Side-chain choices in a minibinder for a family 2 glycosyl transferase

How does a small protein grip a surface made largely of short, nonpolar side chains, with charged groups and exposed backbone around them? It must fit closely enough to displace water without leaving polar groups short of partners. That is the problem at this mostly helical site on a family 2 glycosyl transferase from Hyphomicrobiales.

The target sequence is: MITVLLSAPEDAQHLARSLTALVPAAVEGLVRDAYVVGSPNEEIEAVADAAGAELIGREALTETIASSRGEWLLLMEGGARPLDGWMTAVREWMEEPGSGAASFTLAGKSKKLFGFLEREEPLRRGVLLRKADMAAAGATDDLRSLARGQSTKRLSARMAPPA

Our starting minibinder, with 64 residues and two helices facing the target, is: EPPPKTFAGSVNARLKKALGVEPDYDNPAFKAAGAEWWEEELMRLIRRLRRRAAGLPPNPDDAD

Folding the sequences together gives this model.
Amino acid sequence: MITVLLSAPEDAQHLARSLTALVPAAVEGLVRDAYVVGSPNEEIEAVADAAGAELIGREALTETIASSRGEWLLLMEGGARPLDGWMTAVREWMEEPGSGAASFTLAGKSKKLFGFLEREEPLRRGVLLRKADMAAAGATDDLRSLARGQSTKRLSARMAPPA
Amino acid sequence: EPPPKTFAGSVNARLKKALGVEPDYDNPAFKAAGAEWWEEELMRLIRRLRRRAAGLPPNPDDAD
């Protein structure tokens, strides 16, 4: 069971695309809850509410994770979309004894303006981790920092970047 | 009506209502059609909000 945490995108349409990509996982029971992390925004809040997700502030991140029911967390940017085959890869990873944090493989090329000369952030790929391992890592108020703090192995699962 | 409490609960409840059938967890065609319908619903919501914010009358094509 996975709880998804998405960074709030600037464009609510990007959020709609991410939540849509998670529909098959919700139907299969792989994902139960989704949270959007960001500042108050009327469109983001409305889309989250309509989809059954919840917009939370950064200051609520640690408490939200602690109260979440999933054993696993998936951290991703709002607008990103897991690609075909991702659910099988993630299920296999989670079933392995002693499996730790993992990252998806980023699909396509980063935007040349920023991605050409900049280090790729782990959050852009998507990071899967056990909730229990995050609790041992201490408090956090930022998805990017939480993702950066994970020592990950790479999944064959692919993640489309925000659009 | 009471809102769904979880993302998965919301997805399954709305797909059941919209498609008139129980979700078929093993049917890729059901999941694909459900996702397409779901995205359209969210995009219509965004368009409604943007028209309202612009002071424009509702567009019937975006109705619930």
């Amino acid at each position: 069971m996975i709880t998804v945490l998405l960074s709030a995108p600037e464009d609510a349409q990007h959020l709609a695309r991410s939540l849509t990509a998670l529909v098959p996982a919700a139907v299969e029971g792989l994902v139960r809850d989704a949270y959007v992390v960001g500042s108050p925004n009327e469109e983001i809040e409305a889309v989250a509410d309509a989809a059954g997700a919840e917009l939370i502030g950064r200051e609520a991140l640690t408490e939200t994770i602690a109260s979440s029911r999933g054993e696993w967390l998936l951290l991703m940017e709002g607008g990103a979309r897991p690609l075909d085959g991702w659910m099988t890869a993630v299920r296999e990873w989670m079933e392995e004894p002693g499996s730790g944090a993992a990252s998806f493989t980023l699909a396509g090329k980063s935007k040349k303006l920023f991605g050409f000369l900049e280090r790729e952030e782990p959050l852009r790929r998507g990071v899967l981790l056990r909730k229990a391992d995050m609790a041992a890592a201490g408090a956090t108020d930022d998805l990017r920092s939480l993702a950066r703090g994970q020592s990950t192995k790479r999944l064959s699962a692919r993640m489309a970047p925000p659009a | 009506e009471p809102p769904p409490k979880t993302f998965a609960g919301s997805v399954n409840a709305r797909l059941k209502k919209a498609l008139g059938v129980e979700p078929d967890y093993d049917n890729p065609a059901f999941k694909a059609a459900g996702a397409e319908w779901w995205e359209e619903e969210l995009m219509r919501l965004i368009r409604r909000l943007r028209r309202r914010a612009a002071g424009l009358p509702p567009n019937p094509d975006d109705a619930d």

Every structure and effect on binding here is a computed estimate, presumably reasonable but never measured. Each step makes substitutions in the binder and compares the result with the parent, the best design so far.

If we make F7V, do we lose affinity? Yes, predicted affinity falls. In the binder's first helix, F7 nestles among target residues including L19, L22, A26, V31, A34 and A51, while its backbone hydrogen-bonds to those of target R32 and G52. Valine reaches only target A26, and these bonds disappear, as does the neighbouring one from binder A8. It is probably too short to fill the pocket.

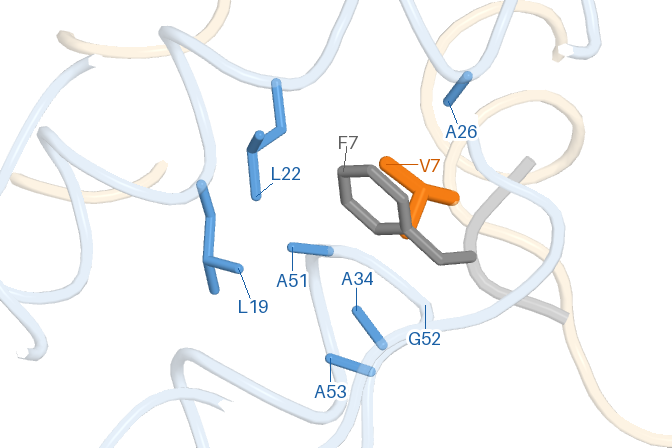
F7V is shown with target L19, L22, A26, A34 and A51, the old side chain in gray, the new in orange and the target in blue. The close-ups each come from a single predicted structure, whose polar contacts are dashed; the discussion ignores those that don't recur across predictions.

How does A8L/K31F/E39A compare with the parent in affinity? It is predicted to fall short. Binder L8 and A39 keep their predecessors' partners, but F31, in the second helix, gives up target P24 and a salt bridge to target E28. Binder F7 also loses its backbone bond to target R32. We cannot apportion the blame among substitutions made together.

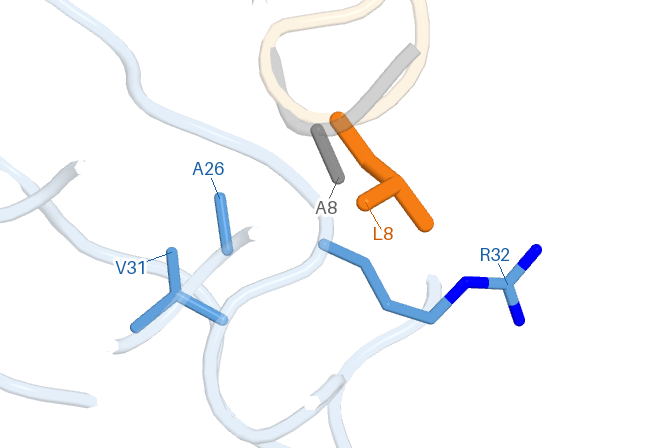
A8L is shown with target A26, V31 and R32.

Might you tell me whether N12D/A35I/L45K makes a weaker binder? Not weaker in the prediction, just about equivalent, so the parent stays. I35 adds target P24 to its contact with V23, K45 trades target A46 for A50, and D12 finds no lasting partner where asparagine hardly had one. Contacts shift without an evident net benefit.

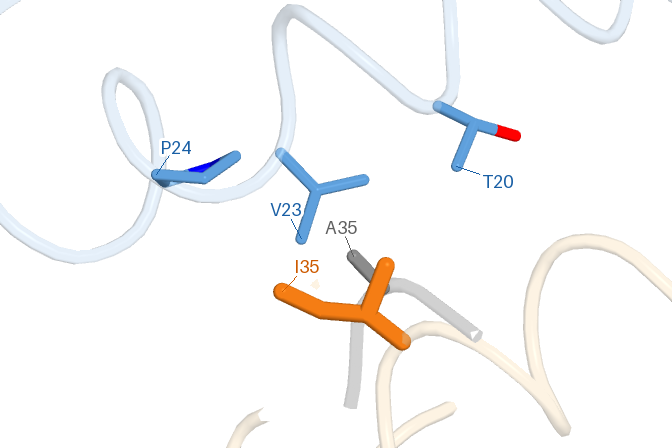
A35I is shown with target T20, V23 and P24.

Is A8Y going to bind the target worse? No, it is expected to bind about equally, and we leave it aside. Tyrosine keeps alanine's contacts with target A26 and R32, including the backbone bond, and adds target G29. There seems to be room for a ring here, but little reward.

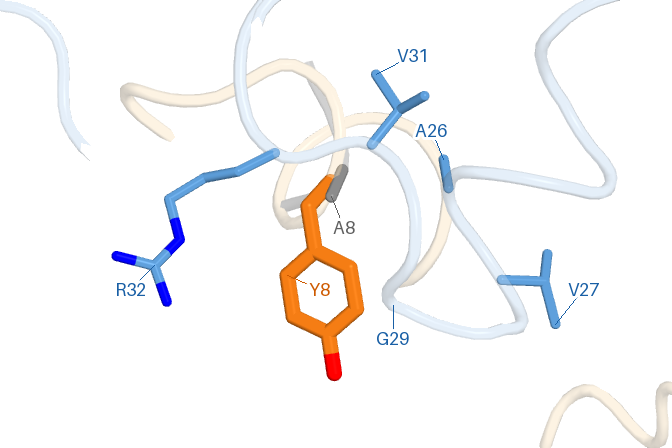
A8Y is shown with target A26, G29 and R32.

Would you expect A8M/E39D/R50E to destabilise the complex? Yes, the predicted loss is large. M8 touches the same residues as the tolerated tyrosine, and D39 stays against target T20. Late in the second helix, however, binder R50 forms salt bridges with target D11 and E43, whereas E50 manages only a hydrogen bond to target Q13. Reversing the charge beside two acids is the likeliest cause, though it is not tested alone.

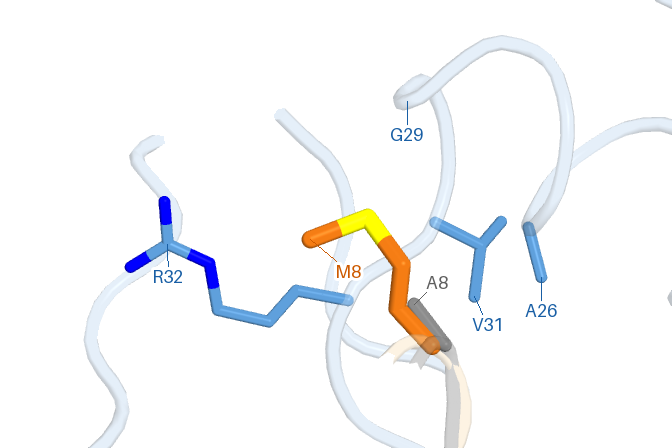
A8M is shown with target A26, G29 and R32.

If we make M43N, does affinity drop? No, predicted affinity is about kept, and the parent is unchanged. Methionine lies against target Q13 and R17, while the shorter asparagine only grazes target Q13 and A16. That packing apparently contributes little.

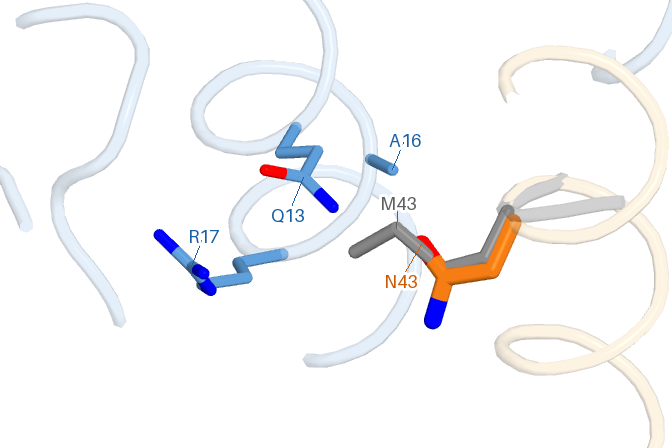
M43N is shown with target Q13, A16 and R17.

Where would you place K31G relative to the parent? Its computed affinity matches closely, and we keep the lysine. Glycine gives up the packing around target P24 and V27 and the salt bridge to target E28, while binder F30 comes to touch target V27. Either that compensates, or the bridge is worth little, as often happens when water competes for the charges.

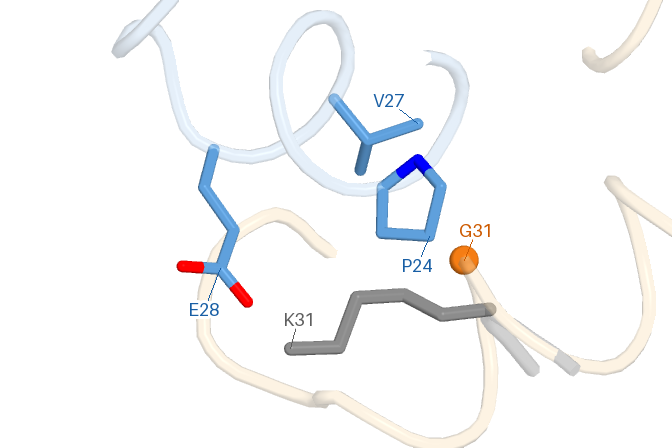
K31G is shown with target P24, V27 and E28.

Can you tell me whether Y25W/L45T/R50N weakens the binder? Yes, it is modelled as weaker. In the loop between the helices, W25 spreads from target V27 onto V23 and P24, and in the second helix T45 adds target A50. But N50 loses the salt bridges to target D11 and E43. Suspicion again falls on removing the arginine, without proof.

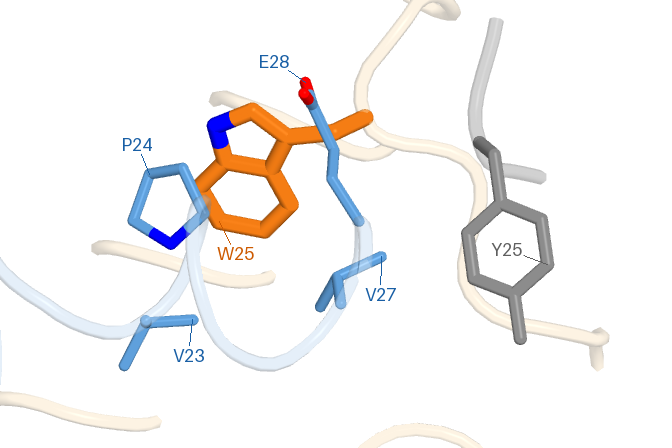
Y25W is shown with target V23, P24, V27 and E28, the old binder overlaid on the new pose.

Is W38M going to bind worse? No, it is predicted to bind better, and it becomes the parent. In the second helix, tryptophan touches target T20, V23 and A51, and methionine keeps only V23. Elsewhere, binder T6 gains target D33, binder F30 gains target V27, and binder R14 bonds to the backbone of target A50, although binder F7 loses its bond to target G52. Perhaps the slimmer, flexible side chain lets the helices settle, but the contacts alone do not explain the gain.

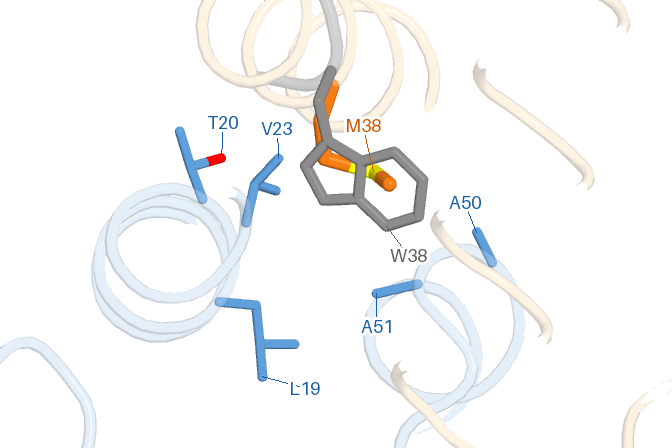
W38M is shown with target T20, V23 and A51.

Would you expect A8W/D24I/K31M to destabilise the complex? Yes, it is predicted to be less stable. W8 keeps alanine's partners, and I24 loses a faint contact with target V27. M31 preserves lysine's packing but cannot form the salt bridge to target E28. Since glycine loses that bridge harmlessly in the earlier parent, the cause remains unclear.

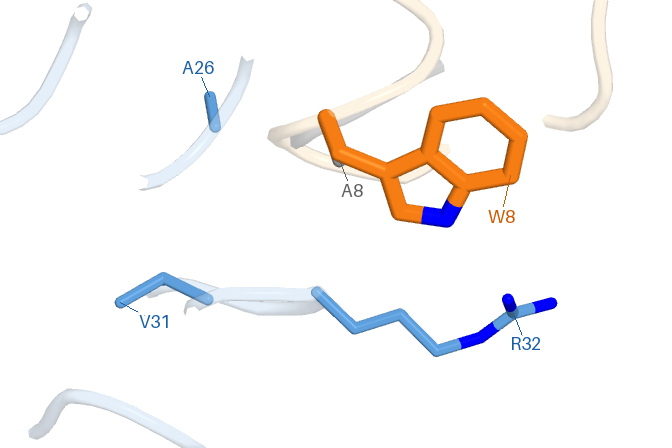
A8W is shown with target A26, V31 and R32.

If we make S10K, do we lose affinity? No, we gain predicted affinity, and K10 is carried forward. Serine, in the first helix, only brushes target A51 and G52, whereas lysine rests against G52. Binder F7 now reaches target A53, binder M38 reaches target A51, and binder R14 bonds to the backbone of target D49. The longer side chain may help seat the binder along this whole stretch.

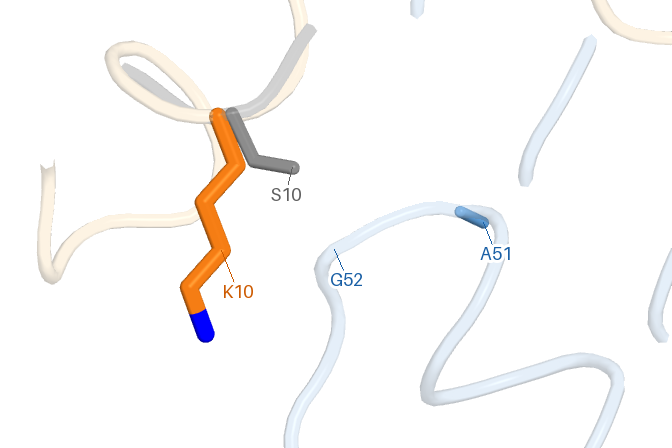
S10K is shown with target A51 and G52.

How does F7K/L15I/Y25W compare with this parent? It falls far short in predicted affinity. I15 remains marginal to the interface, and W25 adds target E28. K7 forms a salt bridge with target E54 but abandons the nonpolar pocket, including target L22, A26, V31 and A34. A new charge pair is probably poor compensation for a buried ring.

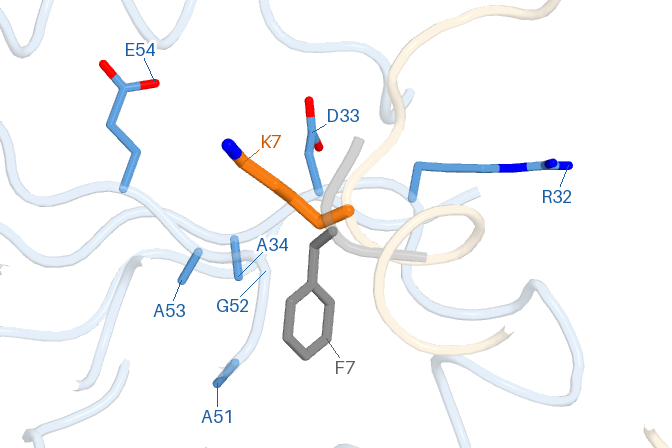
F7K is shown with target R32, D33, G52 and E54.

Might you tell me if K5R/Y25P/A63E makes a weaker binder? Not weaker; it is predicted to be stronger, and all three substitutions enter the parent. Binder loop positions 5 and 63 make no persistent target contact before or after, and P25 touches target V27 as tyrosine does. Proline may stiffen the loop, but the contacts offer no explanation, and no single substitution can claim the credit.

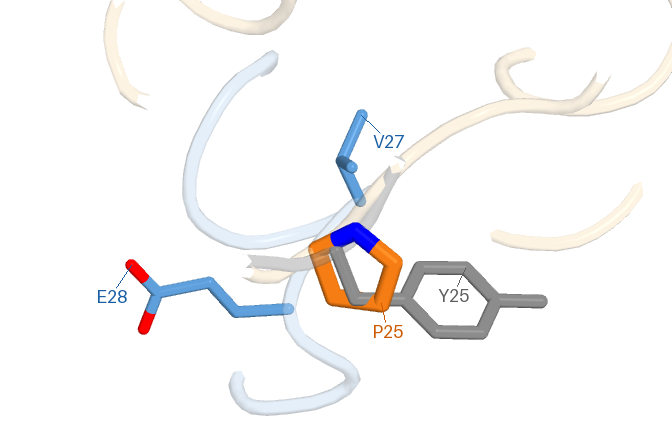
Y25P is shown with target V27 and E28.

Is E39L going to bind worse? No, about equally in the prediction, so E39 stays. Leucine keeps the packing and backbone hydrogen bond with target T20 and adds target A16 and R17. Once more, touching additional residues brings no clear advantage.

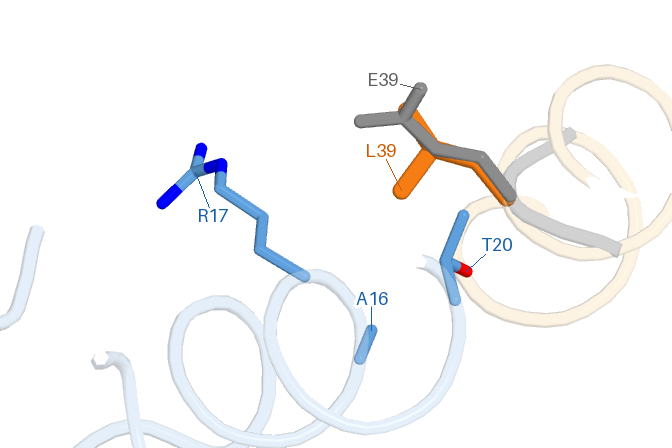
E39L is shown with target A16, R17 and T20.

Would you expect F7Y/P25L/A35L to destabilise the complex? Yes, its computed stability falls. L25 and L35 both widen their contacts, reaching target P24 among others, but Y7 loses target L22 and A51. The hydroxyl may suit the nonpolar pocket poorly, though losing the proline or enlarging position 35 could also matter.

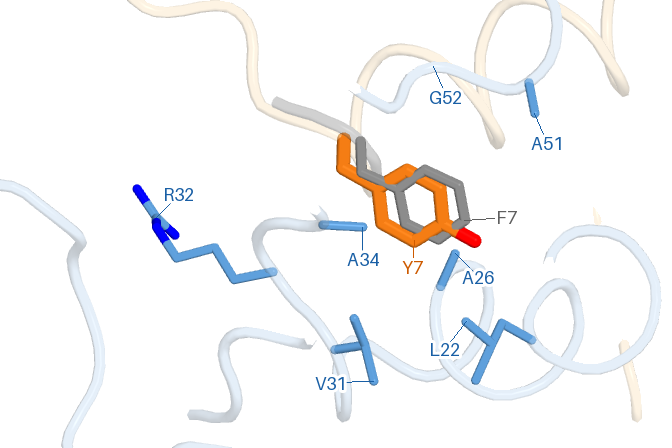
F7Y is shown with target L22, A26, V31, A34 and A51.

If we make F7L, do we give up affinity? Yes, predicted affinity falls sharply. Leucine still touches target A26, A34 and A51 but loses L22 and V31, among others, and its backbone bond moves from target R32 to G52. Binder N12 also loses its bond to the backbone of target A26. Being nonpolar seems insufficient here without the size and flat shape of phenylalanine.

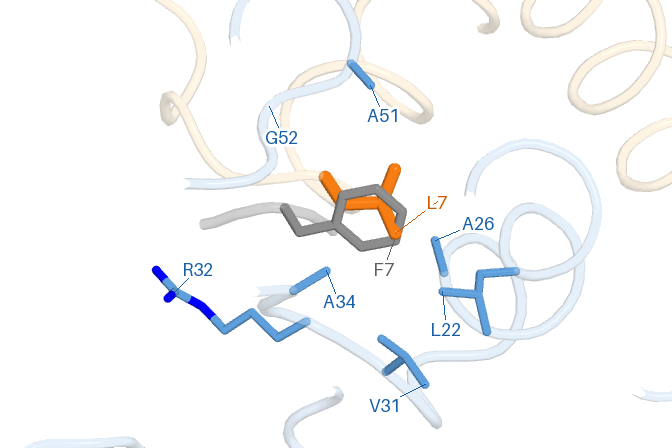
F7L is shown with target L22, A26, V31, R32 and G52.

The best design carries K5R/S10K/Y25P/W38M/A63E. It is predicted to bind far better than the start, with a confidently modelled interface.

Its sequence is: EPPPRTFAGKVNARLKKALGVEPDPDNPAFKAAGAEWMEEELMRLIRRLRRRAAGLPPNPDDED

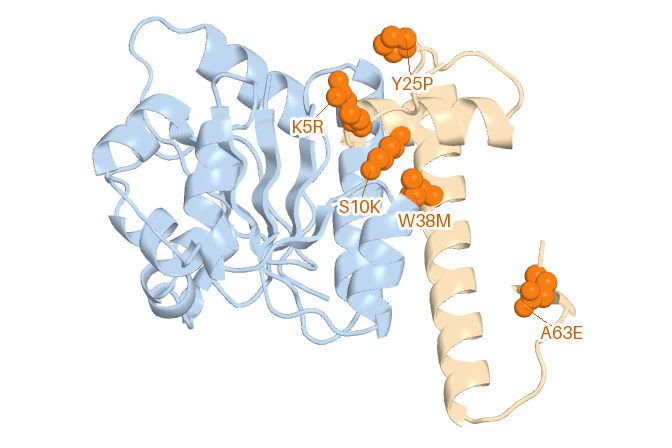
The final complex is shown with the target in pale blue, the binder in pale orange and side chains that differ from the start as orange spheres.

What, then, does this target want? The predictions favor phenylalanine at binder position 7, filling the pocket around target L22, A26, V31 and A34, with the backbones of binder positions 7 and 8 bonded to target R32. They also appear to favor arginine at 50, facing target D11 and E43, although it is only ever replaced alongside other residues. Between these anchors, they prefer methionine to tryptophan at 38 and lysine to serine at 10. Binder L42 and I46, never varied, supply nonpolar packing around target V47, and proline at 25 is supported only together with R5 and E63.

Binder positions 8, 31, 39 and 43 each tolerate a quite different side chain. The predictions argue against smaller or more polar residues at 7, against removing the positive charge at 50, and against adding bulk merely to collect contacts.